# A minibinder against a clostridial AAA family ATPase

The target, an AAA family ATPase from Clostridia (possibly a single domain of it): MKIQHVNTGTKATWRTKGTVLSLTVPGAGSIDIDLNEELKDVATTVDVSLNSDLTSLEKGVGNWYVASIKIPAREYDYQPTGEYDEEGYDILEEVPCDVDMKDVILCLWGIPDLVSVQKTAEREVI

The starting binder, 68 residues long: SFYYSEEEEYGSGEALLLLRELDRLEMMIPVSMLGSIRKKAKVKAGGSADVIDLRKANIEVIKEILAQ

The two are predicted to dock like this:
Amino acid sequence: MKIQHVNTGTKATWRTKGTVLSLTVPGAGSIDIDLNEELKDVATTVDVSLNSDLTSLEKGVGNWYVASIKIPAREYDYQPTGEYDEEGYDILEEVPCDVDMKDVILCLWGIPDLVSVQKTAEREVI
Amino acid sequence: SFYYSEEEEYGSGEALLLLRELDRLEMMIPVSMLGSIRKKAKVKAGGSADVIDLRKANIEVIKEILAQ
Repeated sequence: MKIQHVNTGTKATWRTKGTVLSLTVPGAGSIDIDLNEELKDVATTVDVSLNSDLTSLEKGVGNWYVASIKIPAREYDYQPTGEYDEEGYDILEEVPCDVDMKDVILCLWGIPDLVSVQKTAEREVI
Repeated sequence: SFYYSEEEEYGSGEALLLLRELDRLEMMIPVSMLGSIRKKAKVKAGGSADVIDLRKANIEVIKEILAQ
């Protein structure tokens, strides 16, 4: 998996187990994303945000966007069936491949100090 | 947390210049606004997960806010 940082600062921590990516933000817990379940015949992106209360992580582009996961399009293998056509060539079958974790890109955003976010949002108008 | 694989984390040349501009502009914005800025910039980038597209879009949104 390739890691890219959009800006500087503290990022969500991450780990992988097989095809499952886990993202953790202190104070907001963790989210598990099975990249093989997200895999499609077209390149796809899974976005992760903090919820509106800044207490949990959720999929989608929400109020506080912390990560994007770029998953390449599903690949297919062509394997001999053991049978031959009338011309003597192998008859092939199309077999879907699982996600190649090496080709997944994780983009991370800086996570502000949640206390600082609350203080700034409460800034006096007067 | 310590991040040090500079070429892999941030890029080089133009990509690094965009990083520095983004970080500079973010220091000029209240921290409470950064979340909404990232959301707006993601839309402007067409949902891209490309780091260069995301840096450019965020720079653009912040500049728009600062010009008000």

The site ran from the target's N-terminal strand and loop (H5, V6, N7, T8) across strands bearing the aromatic W64, Y65 and W109 and the charged D47 and K70. Binder helices 1, 2 and 4 met the N-terminal segment, while helix 3 lay against the aromatics. All structures and outcomes here were computed, not measured.

Each round made substitutions in the binder, starting from the parent, the best design up to that point.

## Helix 3 and the aromatic surface

Round 1 introduced K42->R + V43->I. K42 had formed a salt bridge with target D47, leaned on V61 and Y65, and hydrogen-bonded to Y65 and S68; binder V43 had no steady partner. The predicted effect was positive, and the variant became the parent. R42 kept all but the S68 bond, I43 stayed free, and the nearby loop gained backbone hydrogen bonds to target T45 and K70. Better seating of that loop may have helped.

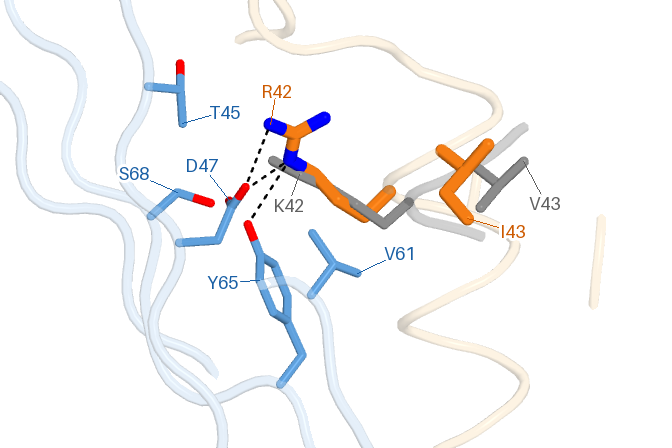
K42->R + V43->I near target D47, V61, Y65 and S68, with old side chains gray, new ones orange and target residues blue. Only one of the repeated predictions is pictured each time, with dashes for its possible hydrogen bonds; the description keeps to bonds found in a majority of the models.

Round 2 tried R38->K + D50->N. R38 had rested on target W64 and W109 and bonded to the G110 backbone, while binder D50 grazed target K70. The variant was far inferior by the score and could not be placed reliably. Lysine lacks arginine's flat guanidinium group, which may have suited the tryptophans.

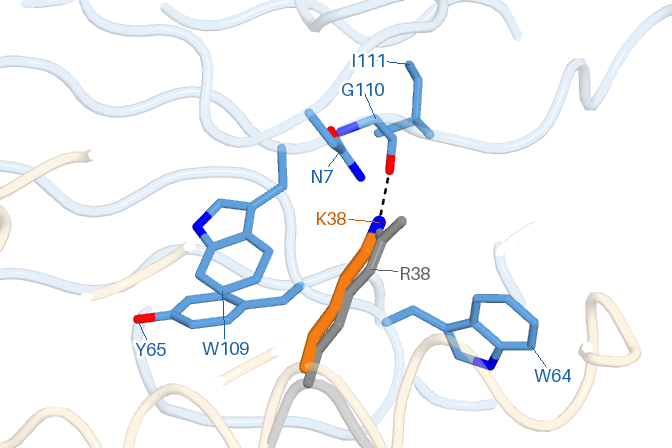
R38->K beside target W64, W109 and G110.

Round 3 combined E6->S + V31->A + R38->Y. E6 had no steady contact, V31 touched target W64, and R38 sat as before. This was predicted to be highly advantageous and was carried forward. Y38 fitted against target W64, W109 and G110 and hydrogen-bonded to N7, while binder A31 only brushed target W64. A ring linking the aromatic surface to the N-terminal loop was the likeliest explanation, although it was not tested alone.

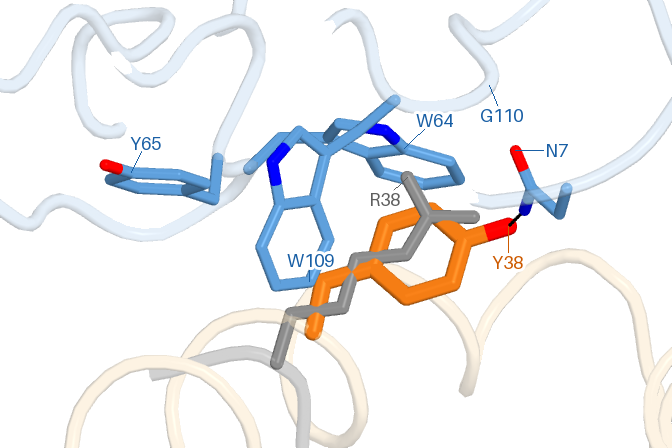
R38->Y among target N7, W64, W109 and G110.

In round 4, Y38->M + G47->N replaced that tyrosine and a loop glycine whose backbone bonded to target T45 and K70. A much weaker binder was expected. M38 still reached the target's aromatics but made no bond to N7, and binder N47 kept only the bond to target T45. Either polar loss could have mattered.

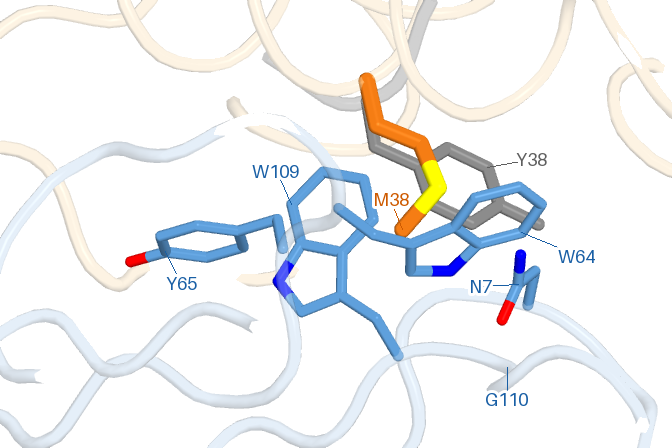
Y38->M with target N7, W64, Y65 and W109.

Round 5 made E9->I + R42->Y. E9 had lain against target H5 and shared a backbone hydrogen bond with it; R42 engaged target D47, V61 and Y65. The predicted effect was strongly negative, with no dependable pose. Tyrosine could not have supplied the salt bridge, one possible cause.

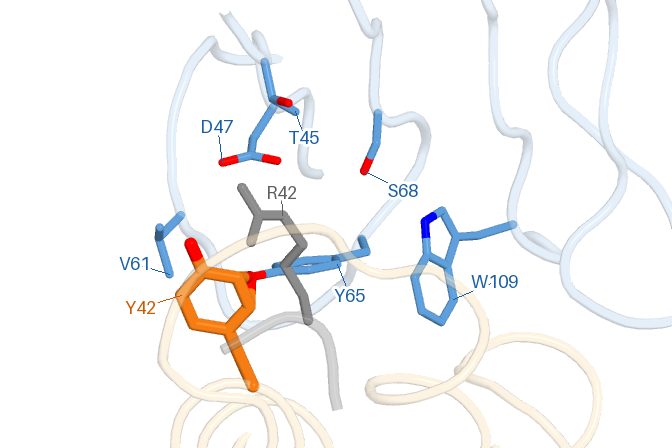
R42->Y near target D47, V61 and Y65.

R42->A + N58->W, in round 6, changed the same arginine and an asparagine that skimmed target V6 and W109. By the score, the result was far inferior. A42 retained only target Y65, and W58 settled on target W109. The added aromatic contact apparently could not make up for the lost polar bonds.

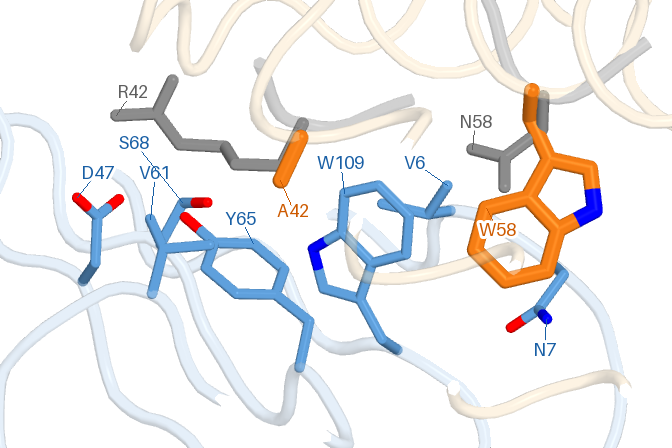
R42->A + N58->W with target V6, D47, Y65 and W109.

## Around the target's N-terminal segment and neighbouring strands

Round 7 paired E9->K + A41->N, altering a partner of target H5 and an alanine with no steady contact. The pair was predicted to be severely damaging, and the binder's placement became uncertain. Charge reversal near the histidine, or asparagine's low helix propensity, might have been responsible.

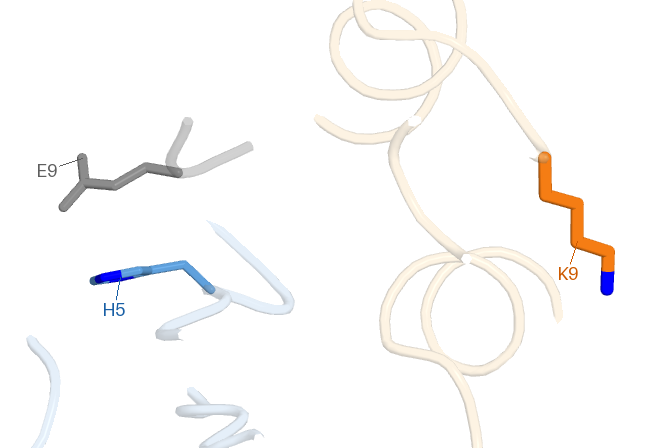
E9->K beside target H5, with the variant laid onto the parent's pose.

Round 8 brought Y3->A + D23->E + L54->R. Y3 had been free of the target, D23 bonded to target T8, and L54 nestled against target V6, C107 and W109. The variant was expected to bind far more weakly, and no convincing complex emerged. Putting a charge into that hydrophobic patch was a plausible cause.

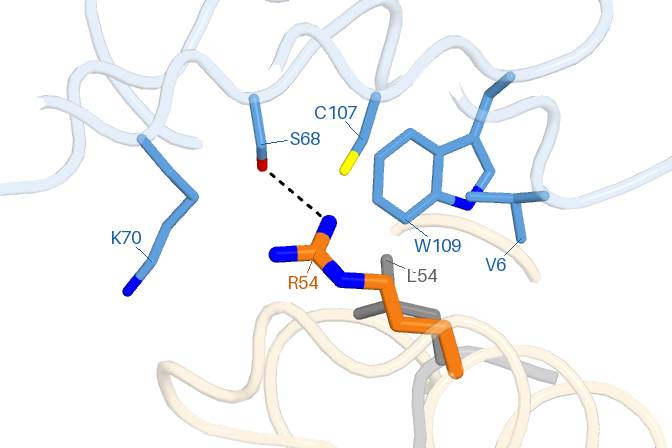
L54->R facing target V6, C107 and W109.

In round 9, S36->A + I43->V changed residues that just reached target N63 and V61, respectively. The predicted effect was neutral, so the parent stayed. Both replacements made the same glancing contacts, suggesting that little depended on these side chains.

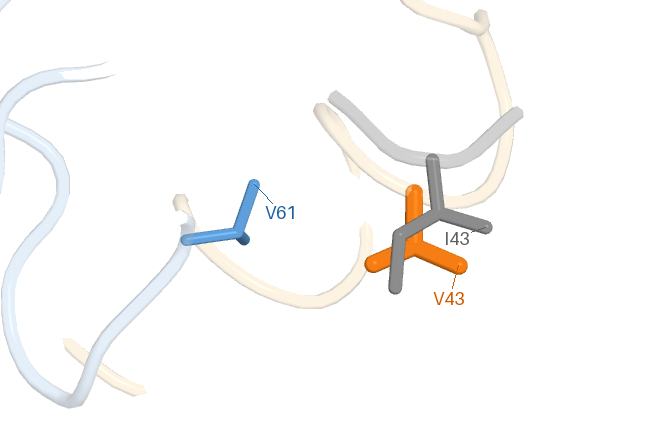
I43->V next to target V61.

Round 10 tested Y38->G + R55->Q. Y38 had bridged target N7 and the tryptophans, and R55 bonded to the backbone of target H5 and V6. The outcome was far inferior by the score. G38 scarcely reached target W109, Q55 lost the bond to target V6, and the binder shifted, parting its E9 from target H5. Glycine probably both emptied the aromatic site and loosened the helix.

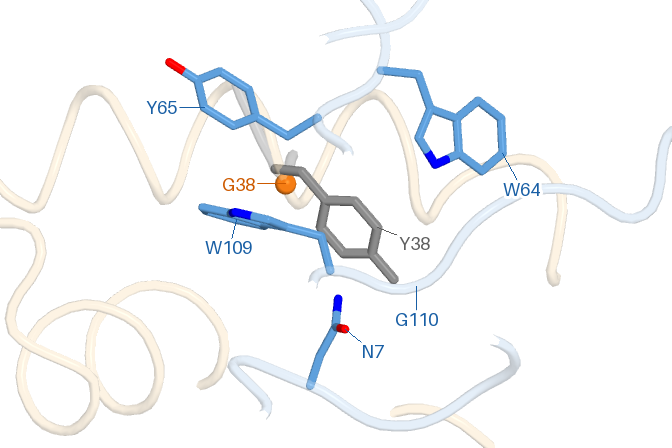
Y38->G with target N7, W64 and W109.

## The charged patch and the tryptophans

Round 11 introduced M27->S + R42->E. M27 had no steady contact, whereas R42 paired with target D47 and touched V61 and Y65. Expected to be a stronger binder, this variant became the parent. Despite the like charge of target D47 nearby, E42 formed a salt bridge with target K70, bonded to S68 and lay against Y65 and W109. Binder G35 also gained a backbone hydrogen bond with target Y65. With both charges on offer, this patch seemed able to accept either sign.

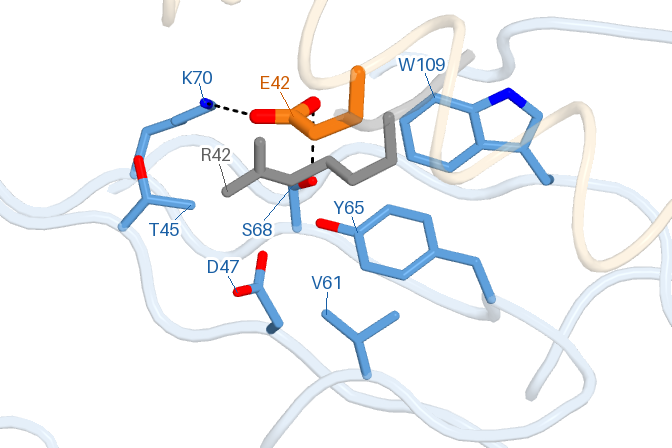
R42->E among target D47, Y65, S68, K70 and W109.

Round 12 made Y38->H + N58->R. Y38 had contacted target N7, W64, Y65 and W109, while N58 only grazed that last tryptophan. The predicted effect was sharply negative, leaving no trustworthy pose. The smaller, more polar histidine may have been unable to span the site.

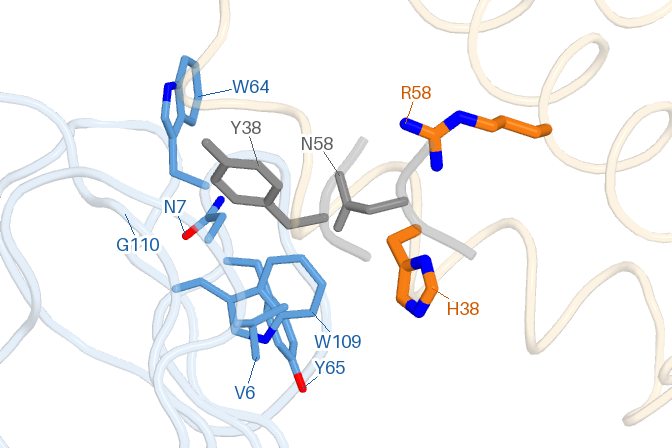
Y38->H + N58->R near target N7, W64, Y65 and W109.

E26->D + Y38->K, in round 13, replaced both residues that hydrogen-bonded to target N7. It was predicted to be very damaging, and the binding mode was unresolved. Aspartate may have fallen short of that asparagine, and lysine offered no ring to the aromatics.

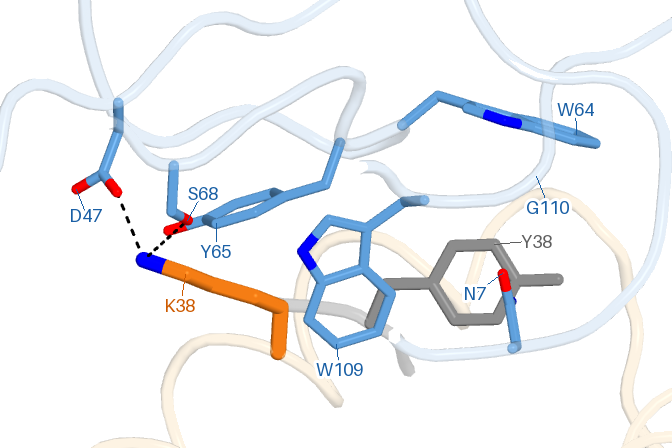
Y38->K with target N7, W64, Y65 and W109.

## The binder's loops and outer surface

Round 14 tried A49->E + R55->Y. A49 had tucked against target K70 and I105, and R55 held the backbone of target H5 and V6. The variant was expected to be a far weaker binder and had no reliable placement. Glutamate may have crowded a small space, or tyrosine may have failed to replace arginine's hydrogen bonds.

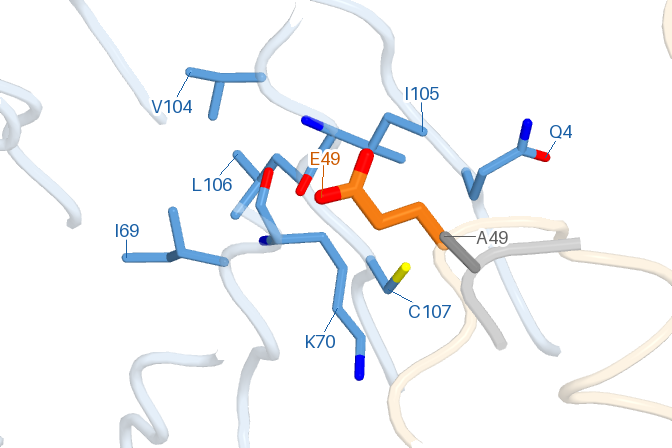
A49->E near target K70 and I105, with the variant superposed on the parent's pose.

In round 15, S1->G + E8->D altered two residues without steady target contacts. Both were predicted to be tolerated, with no real gain, and the parent was retained. The replacements likewise stayed clear of the target.

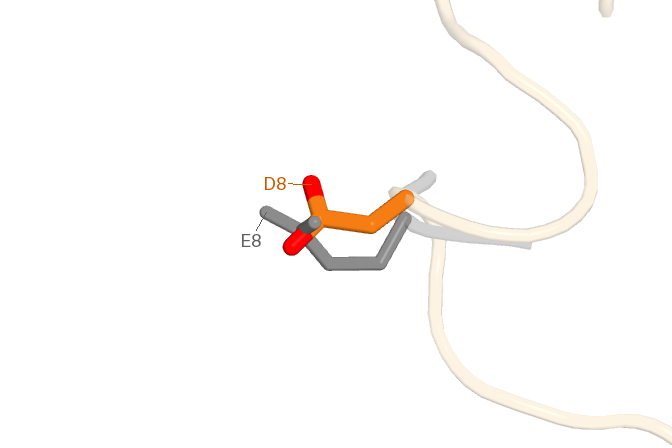
E8->D, with no target residue near enough to draw.

Round 16, G13->A + K44->R, also involved residues with no lasting partner. It was about level by the score and was not kept. Neither new side chain engaged the target. Binder E9 and Y10 lost their packing on the target's N-terminal segment, hinting that it contributed little.

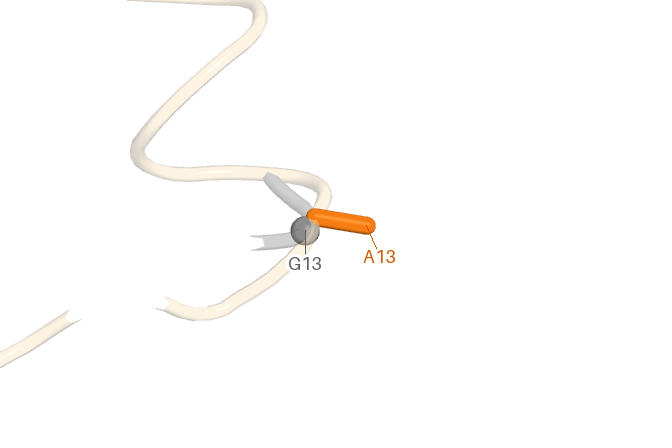
G13->A, with no target residue in drawing range.

Round 17 combined E9->R + A49->S, at the residues touching target H5 and target K70 and I105, respectively. The predicted effect was negative. R9 made no steady contact, S49 kept only target I105, and binder Y10 came away from target H5 and T8. Since round 16 had tolerated similar losses along helix 1, the reversed charge or the more polar serine seemed likelier causes.

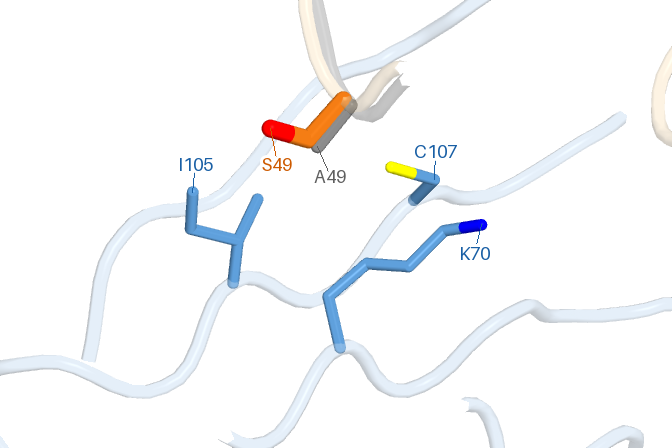
A49->S beside target K70, I105 and C107.

## Helices 2 and 3

Round 18 made L17->R + E42->R + K44->R. Only E42 had engaged the target, at Y65, S68, K70 and W109. Predicted binding was essentially unchanged, and the parent stood. R42 recovered the salt bridge to target D47, the other new arginines stayed free, and binder G35 lost its bond to target Y65. The two charge pairings appeared comparable, so the gain in round 11 could not be assigned to glutamate alone.

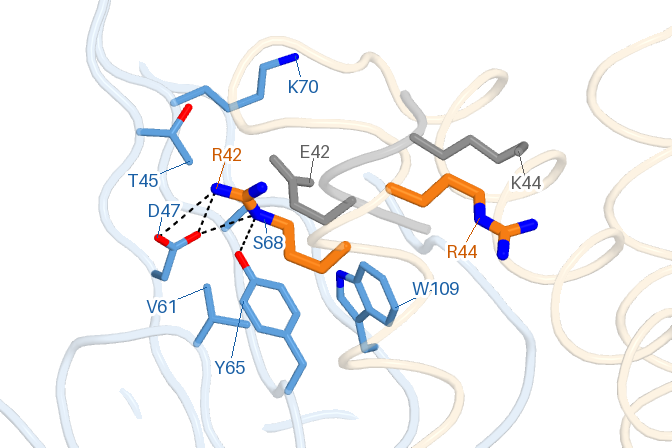
E42->R + K44->R with target D47, V61, Y65 and K70.

Round 19 tested L19->I + Y38->F. L19 had rested on target N7 and T8, and Y38 joined target N7 to the aromatics. The variant was far inferior by the score, with no credible pose. Phenylalanine lacks the hydroxyl that presumably bonded to target N7, though a β-branched isoleucine could also have disturbed helix 2.

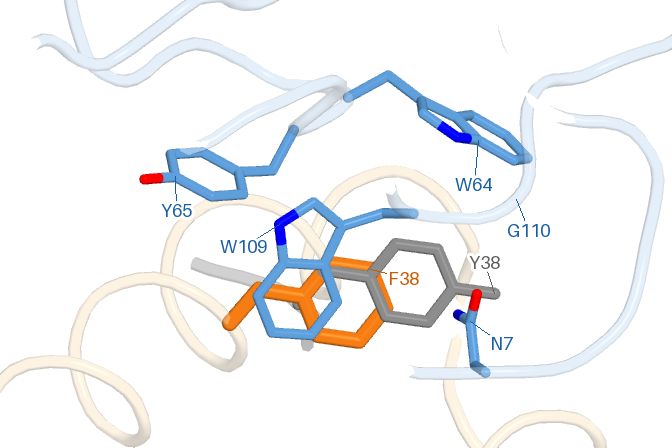
Y38->F among target N7, W64, Y65 and W109.

## The interface as a whole

The best design came from round 11. Carrying E6->S + M27->S + V31->A + R38->Y + K42->E + V43->I, it was far superior to the start by the score, and its interface was predicted with confidence.

Its sequence: SFYYSSEEEYGSGEALLLLRELDRLESMIPASMLGSIYKKAEIKAGGSADVIDLRKANIEVIKEILAQ

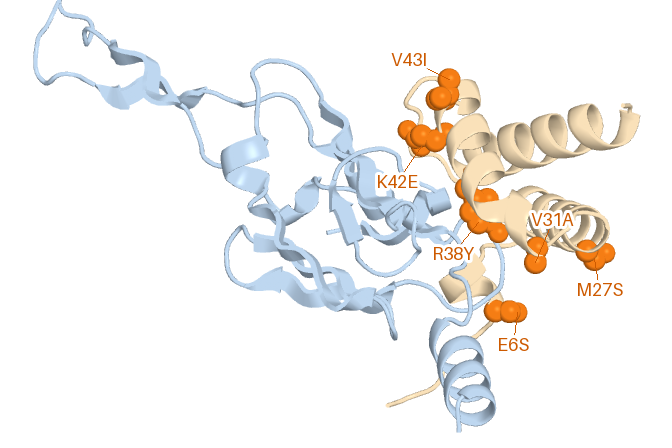
The final complex, with the target pale blue, the binder pale orange and side chains that differ from the start as orange spheres.

The predictions favored tyrosine at binder position 38, offering a ring to target W64, Y65 and W109 and a hydrogen bond to N7. At position 42 they favored a long charged side chain, either glutamate reaching target K70 or arginine reaching target D47. Around these, the preferred designs kept hydrophobic L54 on target V6, C107 and W109, R55 bonded to the target's N-terminal backbone, and a small A49 against target K70 and I105. Binder L19, L22, D23 and E26 supplied packing and hydrogen bonds to target N7 and T8.

The changes to avoid, by these predictions, were replacing Y38 even conservatively, leaving position 42 uncharged, putting a positive charge at 9 or 54, and disturbing A49 or R55. Every round changed several residues together, so each of these preferences remained an inference.